# Shaping a minibinder against a Methanoculleus ATP10 protein

The target is the ATP10 protein from an unclassified Methanoculleus: MEGIRFPAITASSLESTDVTLPDAVRGKVALIVIAFERAAQRQIDSWVEPFEAKFKNNPGVVVYEVPMIDSGVWRMMRGMIDAGMRAGIPERRHVFVMTYYESSGPYREALGMDDRSRAYLFLLDREGTIRWSASGYASPEQSRALIETASSLLAPVAASP

The starting binder has 63 residues: SEEDKEELKKFLSDFKEFVDNFIKVLKENKFTDEEKKEAISIFLLFLDDNIEKLEEMVEKMKQ

The site is a largely helical stretch of the target, rich in greasy side chains such as Trp74, Met77, Met80 and Ile81, with charged Arg38 and Arg86 alongside. The binder meets it with two helices joined by a loop.

Every structure and outcome here is computed rather than measured. Each trial swaps binder residues in the incumbent, the best design so far, and only a gain is carried forward.

## 1. Ile42 to Val

Can Ile42, lying in helix 2 against target Val73, Trp74 and Ile81, spare a carbon? The result is a predicted loss, with no reliable binding pose. The starting design may need that bulk to fill this greasy patch.

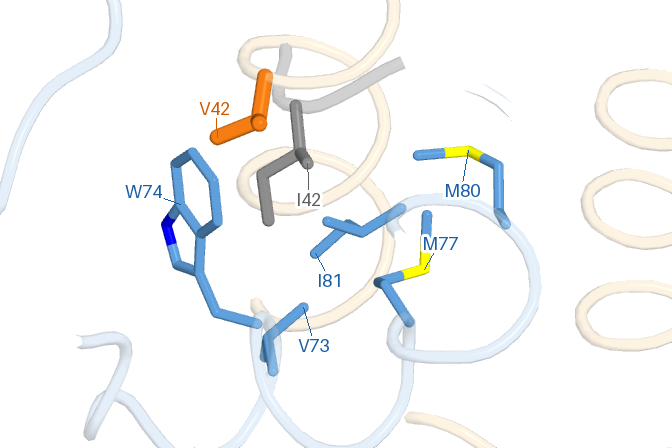
Ile42 to Val overlaid on the incumbent's pose, old side chain gray and new orange, with target Val73, Trp74 and Ile81 in blue. The close-ups each come from a single predicted structure, whose polar contacts are dashed; only those that persist from model to model count as bonds in the text.

## 2. Glu17 to Asp, Phe22 to Ile

In helix 1, Glu17 touches target Ala83 and forms a salt bridge with Arg86, while Phe22 meets target Met77 and Met80. What if both shrink? A large predicted loss follows, and the binder's placement becomes uncertain. Either swap could be responsible.

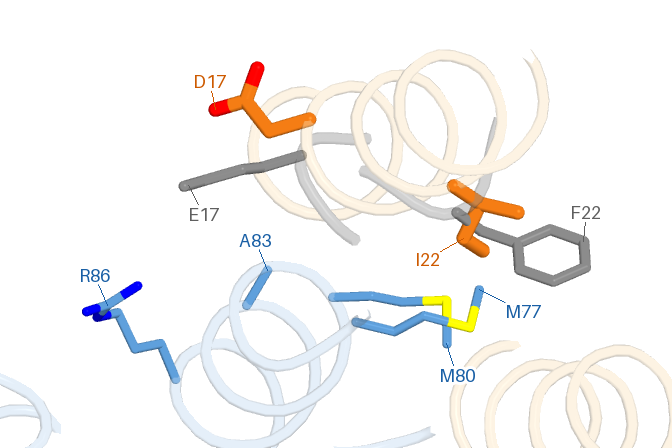
Glu17 to Asp and Phe22 to Ile, with target Met77, Met80, Ala83 and Arg86.

## 3. Lys53 to Arg

Lys53 in helix 2 has no lasting target contact. Does a different positive side chain matter? It brings a predicted gain and joins the incumbent. Arg53 hydrogen-bonds to the target backbone at Ala87 and Ile89 and rests against Gly88 and Pro90. Binder Asn50 gains a bond to the Gly88 backbone, while binder Glu38 loses one to target Ser71. Arginine's broad, donor-rich tip probably suits these backbone carbonyls.

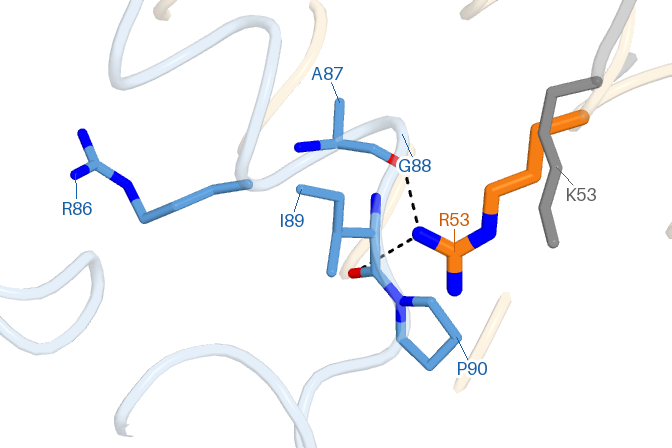
Lys53 to Arg, with target Arg86 through Pro90.

## 4. Phe11 to Arg

How does arginine fare in helix 1, where Phe11 covers target Ala87? This is a predicted loss. Arg11 only grazes Ala87 and Pro90, and binder Arg53 loses its bond to Ala87. A new salt bridge from binder Lys10 to target Glu91 apparently cannot replace the ring's packing.

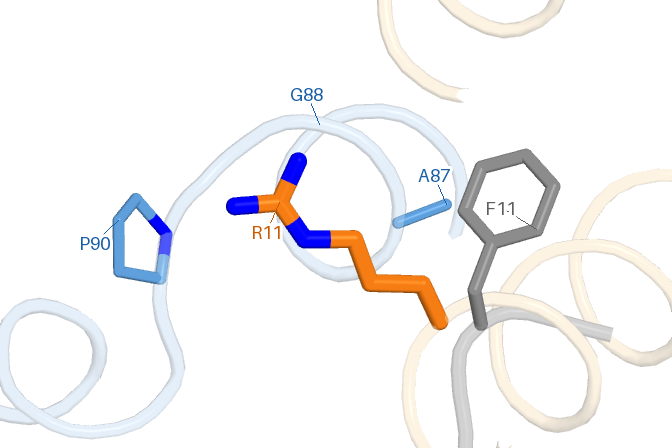
Phe11 to Arg, with target Ala87, Gly88 and Pro90.

## 5. Asp14 to His

Asp14 in helix 1 lies against target Arg86 and Ala87. What does histidine do here? It delivers a large predicted gain and is kept. His14 retains those neighbours, reaches target His94 and hydrogen-bonds to Glu91, although binder Glu17 loses its salt bridge to Arg86. A ring that donates a hydrogen bond likely suits Glu91 better than another negative charge.

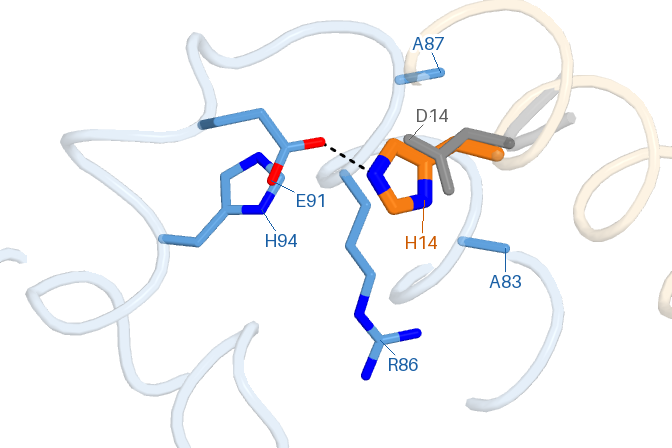
Asp14 to His, with target Arg86, Ala87, Glu91 and His94.

## 6. Val25 to Ile, Asn29 to Asp

Val25 in helix 1 touches target Met77, and Asn29 in the loop touches target Met76. What comes of swapping both? The pair earns a predicted gain and enters the incumbent. Ile25 spans Met77 and Met80, while Asp29 has no stable partner. Among other shifts, binder Phe31 takes over from Phe22 on Met77, and binder Glu38 hydrogen-bonds to target Trp74. Fuller methionine packing is plausible, but neither swap is tested alone.

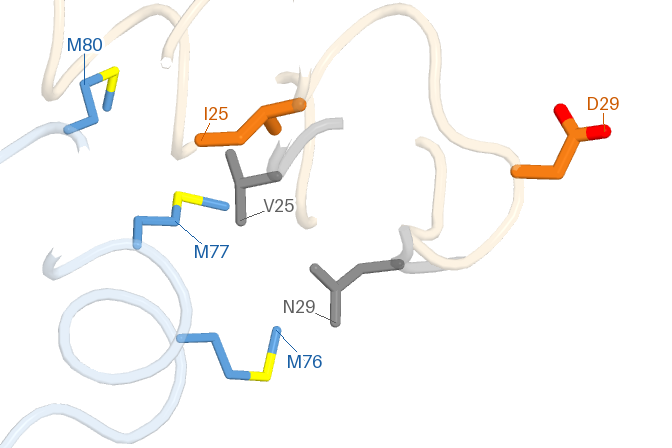
Val25 to Ile and Asn29 to Asp, with target Met76, Met77 and Met80.

## 7. Leu45 to Ile

Does branching matter at Leu45, which meets target Arg38 and Trp74 from helix 2? The prediction is about level, so leucine stays. Ile45 touches the same residues, suggesting that either shape serves.

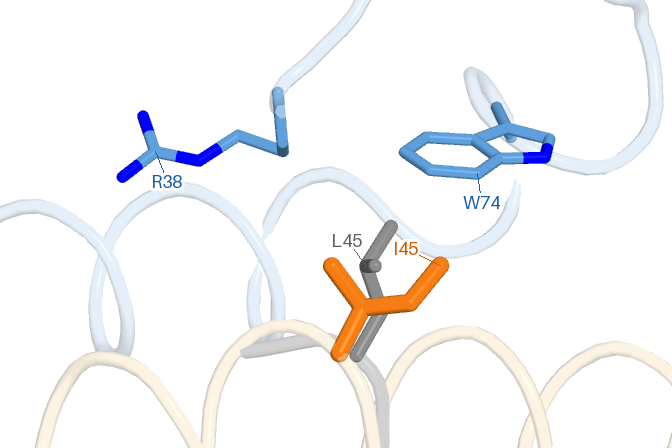
Leu45 to Ile, with target Arg38 and Trp74.

## 8. Phe22 to Leu

Can leucine stand in for Phe22, now resting on target Met80? The predicted loss is large, and no dependable pose emerges. Aromatic rings pair well with methionine sulfur, so greasiness alone may be insufficient.

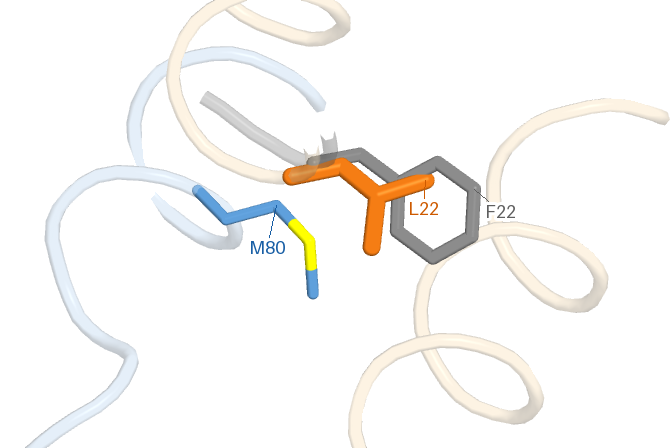
Phe22 to Leu, with target Met80.

## 9. Leu45 to Ile, Phe46 to Tyr

Leu45 touches target Arg38 and Trp74, and its neighbour Phe46 touches target Trp74, Ile81 and Met85. What if both change? The outcome is essentially a tie, and neither is kept. Ile45 holds the same partners, while Tyr46 trades Trp74 for Gly84. There seems to be room for a hydroxyl.

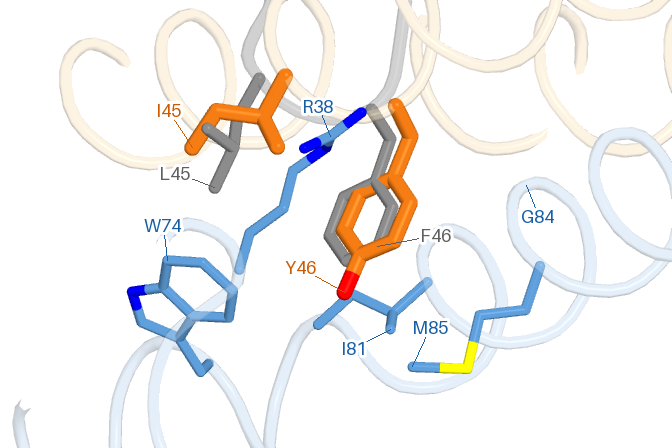
Leu45 to Ile and Phe46 to Tyr, with target Arg38, Trp74, Ile81, Gly84 and Met85.

## 10. Phe11 to Leu

Could a smaller nonpolar residue replace Phe11 against target Ala87? A large predicted loss results. Leu11 scarcely reaches Ala87, though binder Asn50 gains a bond to the target's Gly84 backbone. As with arginine, the missing flat ring may be the cause.

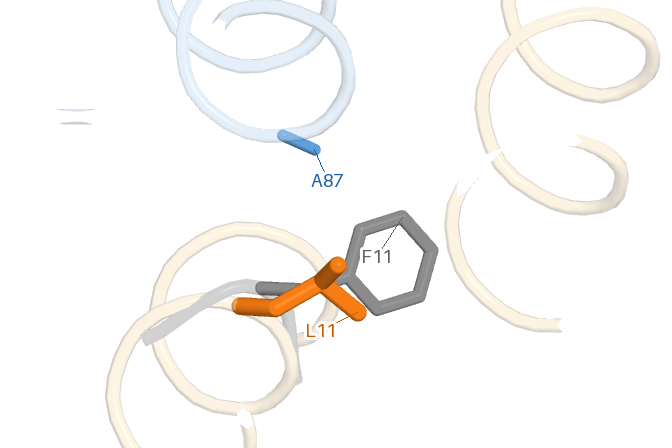
Phe11 to Leu, with target Ala87.

## 11. Glu17 to Met, Leu45 to Ile

Glu17 now touches target Ala83, and Leu45 still meets target Arg38 and Trp74. How does this pairing fare? It suffers a large predicted loss, leaving the pose unresolved. Since Ile45 alone is neutral, suspicion falls on Met17.

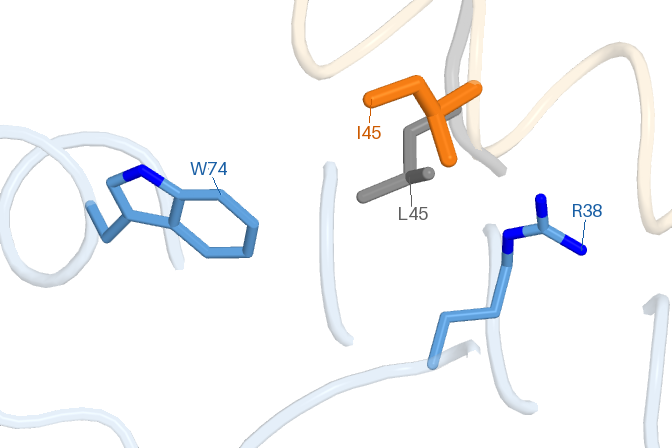
Leu45 to Ile overlaid on the incumbent's pose, with target Arg38 and Trp74.

## 12. Ile42 to Val

What does valine do now that Ile42 sits among target Trp74, Met77, Met80 and Ile81? This time the prediction hardly moves, and isoleucine stays. Val42 keeps those partners, though binder Phe31 and Ala39 let go of Met77, and binder Glu35 of Met76. The improved interface may absorb a swap that the starting design cannot.

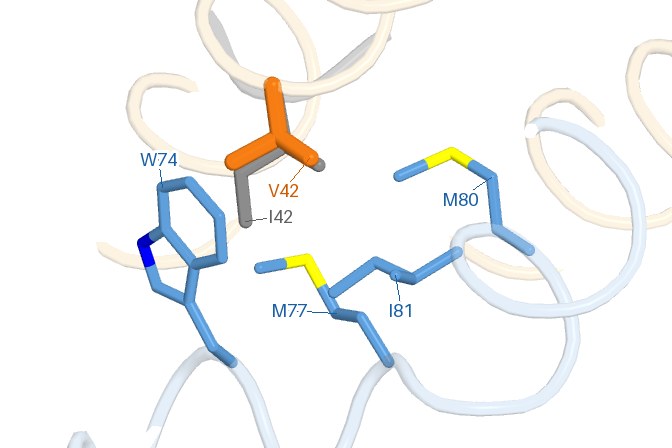
Ile42 to Val, with target Trp74, Met77, Met80 and Ile81.

## 13. Glu17 to Met

What happens when only Glu17, beside target Ala83, becomes methionine? The swap causes a large predicted loss with no trustworthy pose, enough to account for trial 11. The Ala83 contact does not explain this, though a negative charge near target Arg86 may help even without a steady salt bridge.

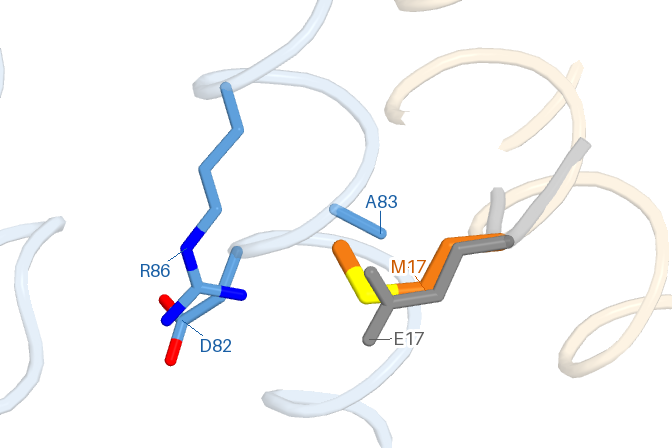
Glu17 to Met overlaid on the incumbent's pose, with target Asp82, Ala83 and Arg86.

## 14. Glu7 to Trp, Asp49 to Glu

Glu7 in helix 1 just brushes target Pro90, while Asp49 in helix 2 forms a salt bridge with target Arg38. What if both grow? The answer is a large predicted loss, without a settled pose. Tryptophan may crowd the edge, or the longer acid may misplace its charge; the two effects cannot be separated.

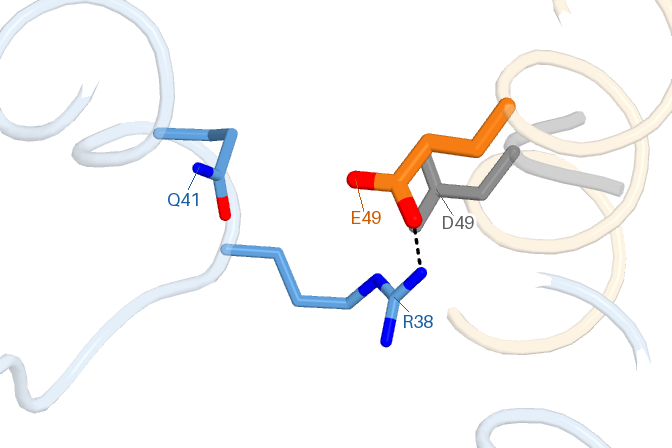
Asp49 to Glu, with target Arg38 and Gln41.

## 15. Asp49 to Gln, Arg53 to Gln

Can neutral amides replace Asp49, paired with target Arg38, and Arg53, bonded to the target's Ala87 backbone? Together they produce a large predicted loss. Gln49 offers Arg38 a hydrogen bond in place of the salt bridge. Gln53 still touches Gly88 and Pro90 but drops the backbone bond. Either change could contribute.

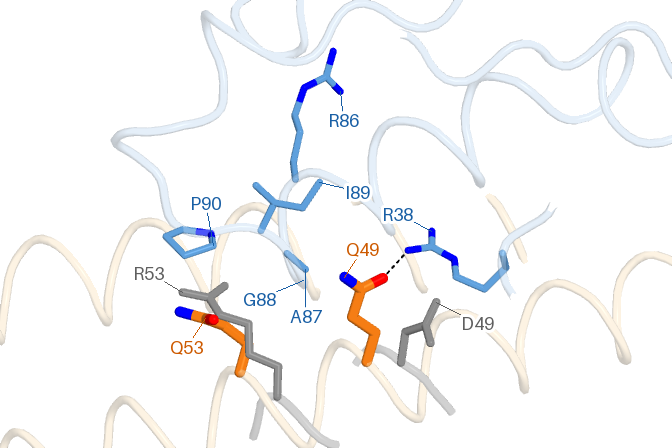
Asp49 to Gln and Arg53 to Gln, with target Arg38 and Arg86 through Pro90.

## 16. Glu6 to Lys

Glu6 in helix 1 makes no regular target contact. Does reversing its charge register? Predicted binding is about unchanged, and the incumbent stands. Lys6 also finds no partner, probably because it lies outside the interface.

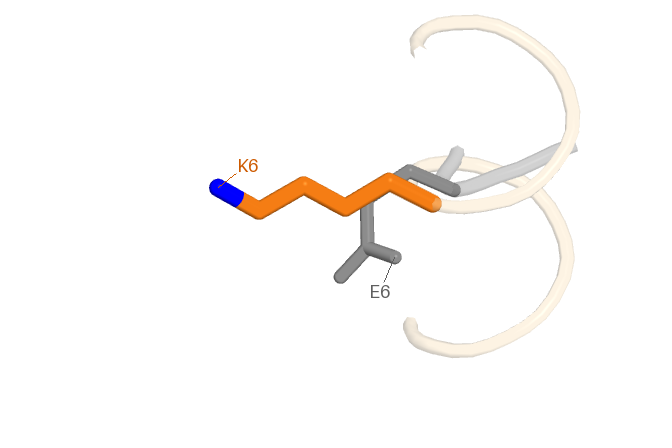
Glu6 to Lys, with no target residue close enough to draw.

## 17. Ala39 to Ile

Ala39 in helix 2 touches target Met77. What does extra bulk bring? It brings a predicted loss. Ile39 still meets Met77, but binder Phe31 loses that contact and binder Glu35 leaves target Met76. The branched side chain may push its neighbours away.

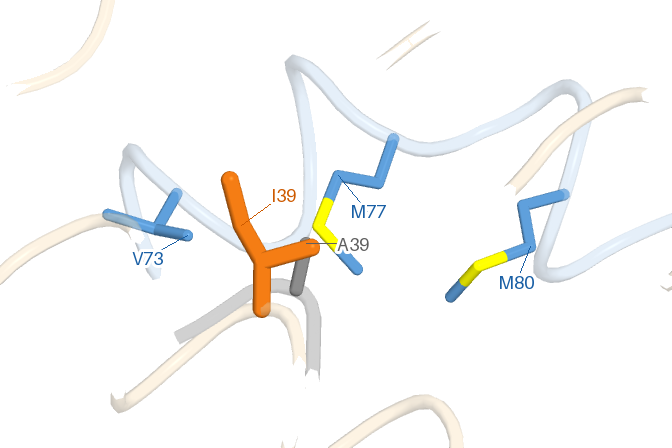
Ala39 to Ile, with target Val73, Met77 and Met80.

## 18. Phe22 to Ile

How does isoleucine alone do in place of Phe22 against target Met80? It gives a large predicted loss, and the binder cannot be placed reliably. This echoes leucine, suggesting that the ring matters for covering Met80 or bracing the binder's own helices.

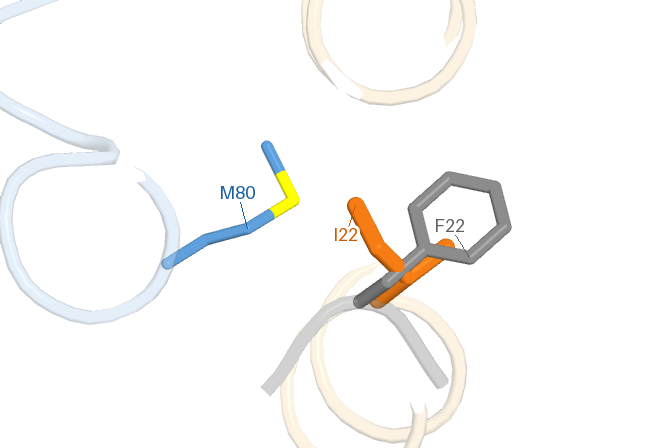
Phe22 to Ile overlaid on the incumbent's pose, with target Met80.

## 19. Thr32 to Ser

Does Thr32, a loop residue without a lasting target contact, need its methyl group? Neither gain nor loss is predicted, so threonine remains. Ser32 likewise has no steady partner, which probably explains the tie.

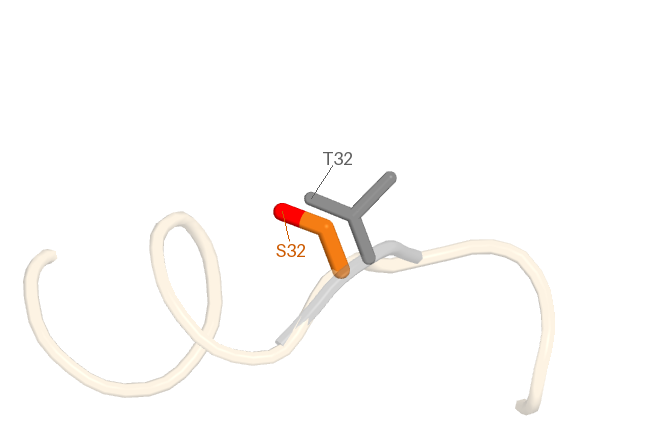
Thr32 to Ser, with no target residue close enough to draw.

## What this target wants

The best design comes from trial 6 and carries His14, Ile25, Asp29 and Arg53, with a confidently modelled interface and a large predicted gain over the start.

Its sequence is: SEEDKEELKKFLSHFKEFVDNFIKILKEDKFTDEEKKEAISIFLLFLDDNIERLEEMVEKMKQ

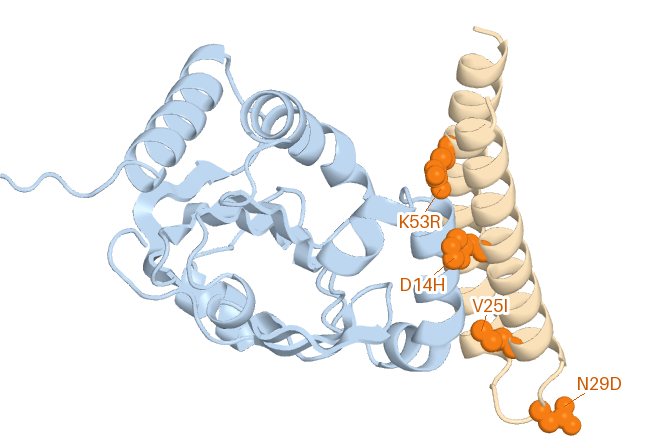
The final complex, target pale blue and binder pale orange, with side chains that differ from the start as orange spheres.

The predictions favor a greasy centre, with binder Phe18, Phe22, Ile25, Ile42, Phe43 and Phe46 covering the target from Trp74 to Met85. They prefer aromatic rings at binder positions 11 and 22, and a small residue at 39.

Around that centre they favor specific polar partners: histidine at 14 for target Glu91 and His94, arginine at 53 for the target backbone around Ala87, and glutamate at 17. Aspartate at 49, facing target Arg38, looks worth keeping, although it is never swapped alone.

Isoleucine at 45, alone or with tyrosine at 46, is tolerated, as is valine at 42 in the improved design. The swaps to avoid, by these predictions, are those that remove the rings at 11 or 22, make 17 greasy, enlarge 39, or neutralize 49 and 53 together.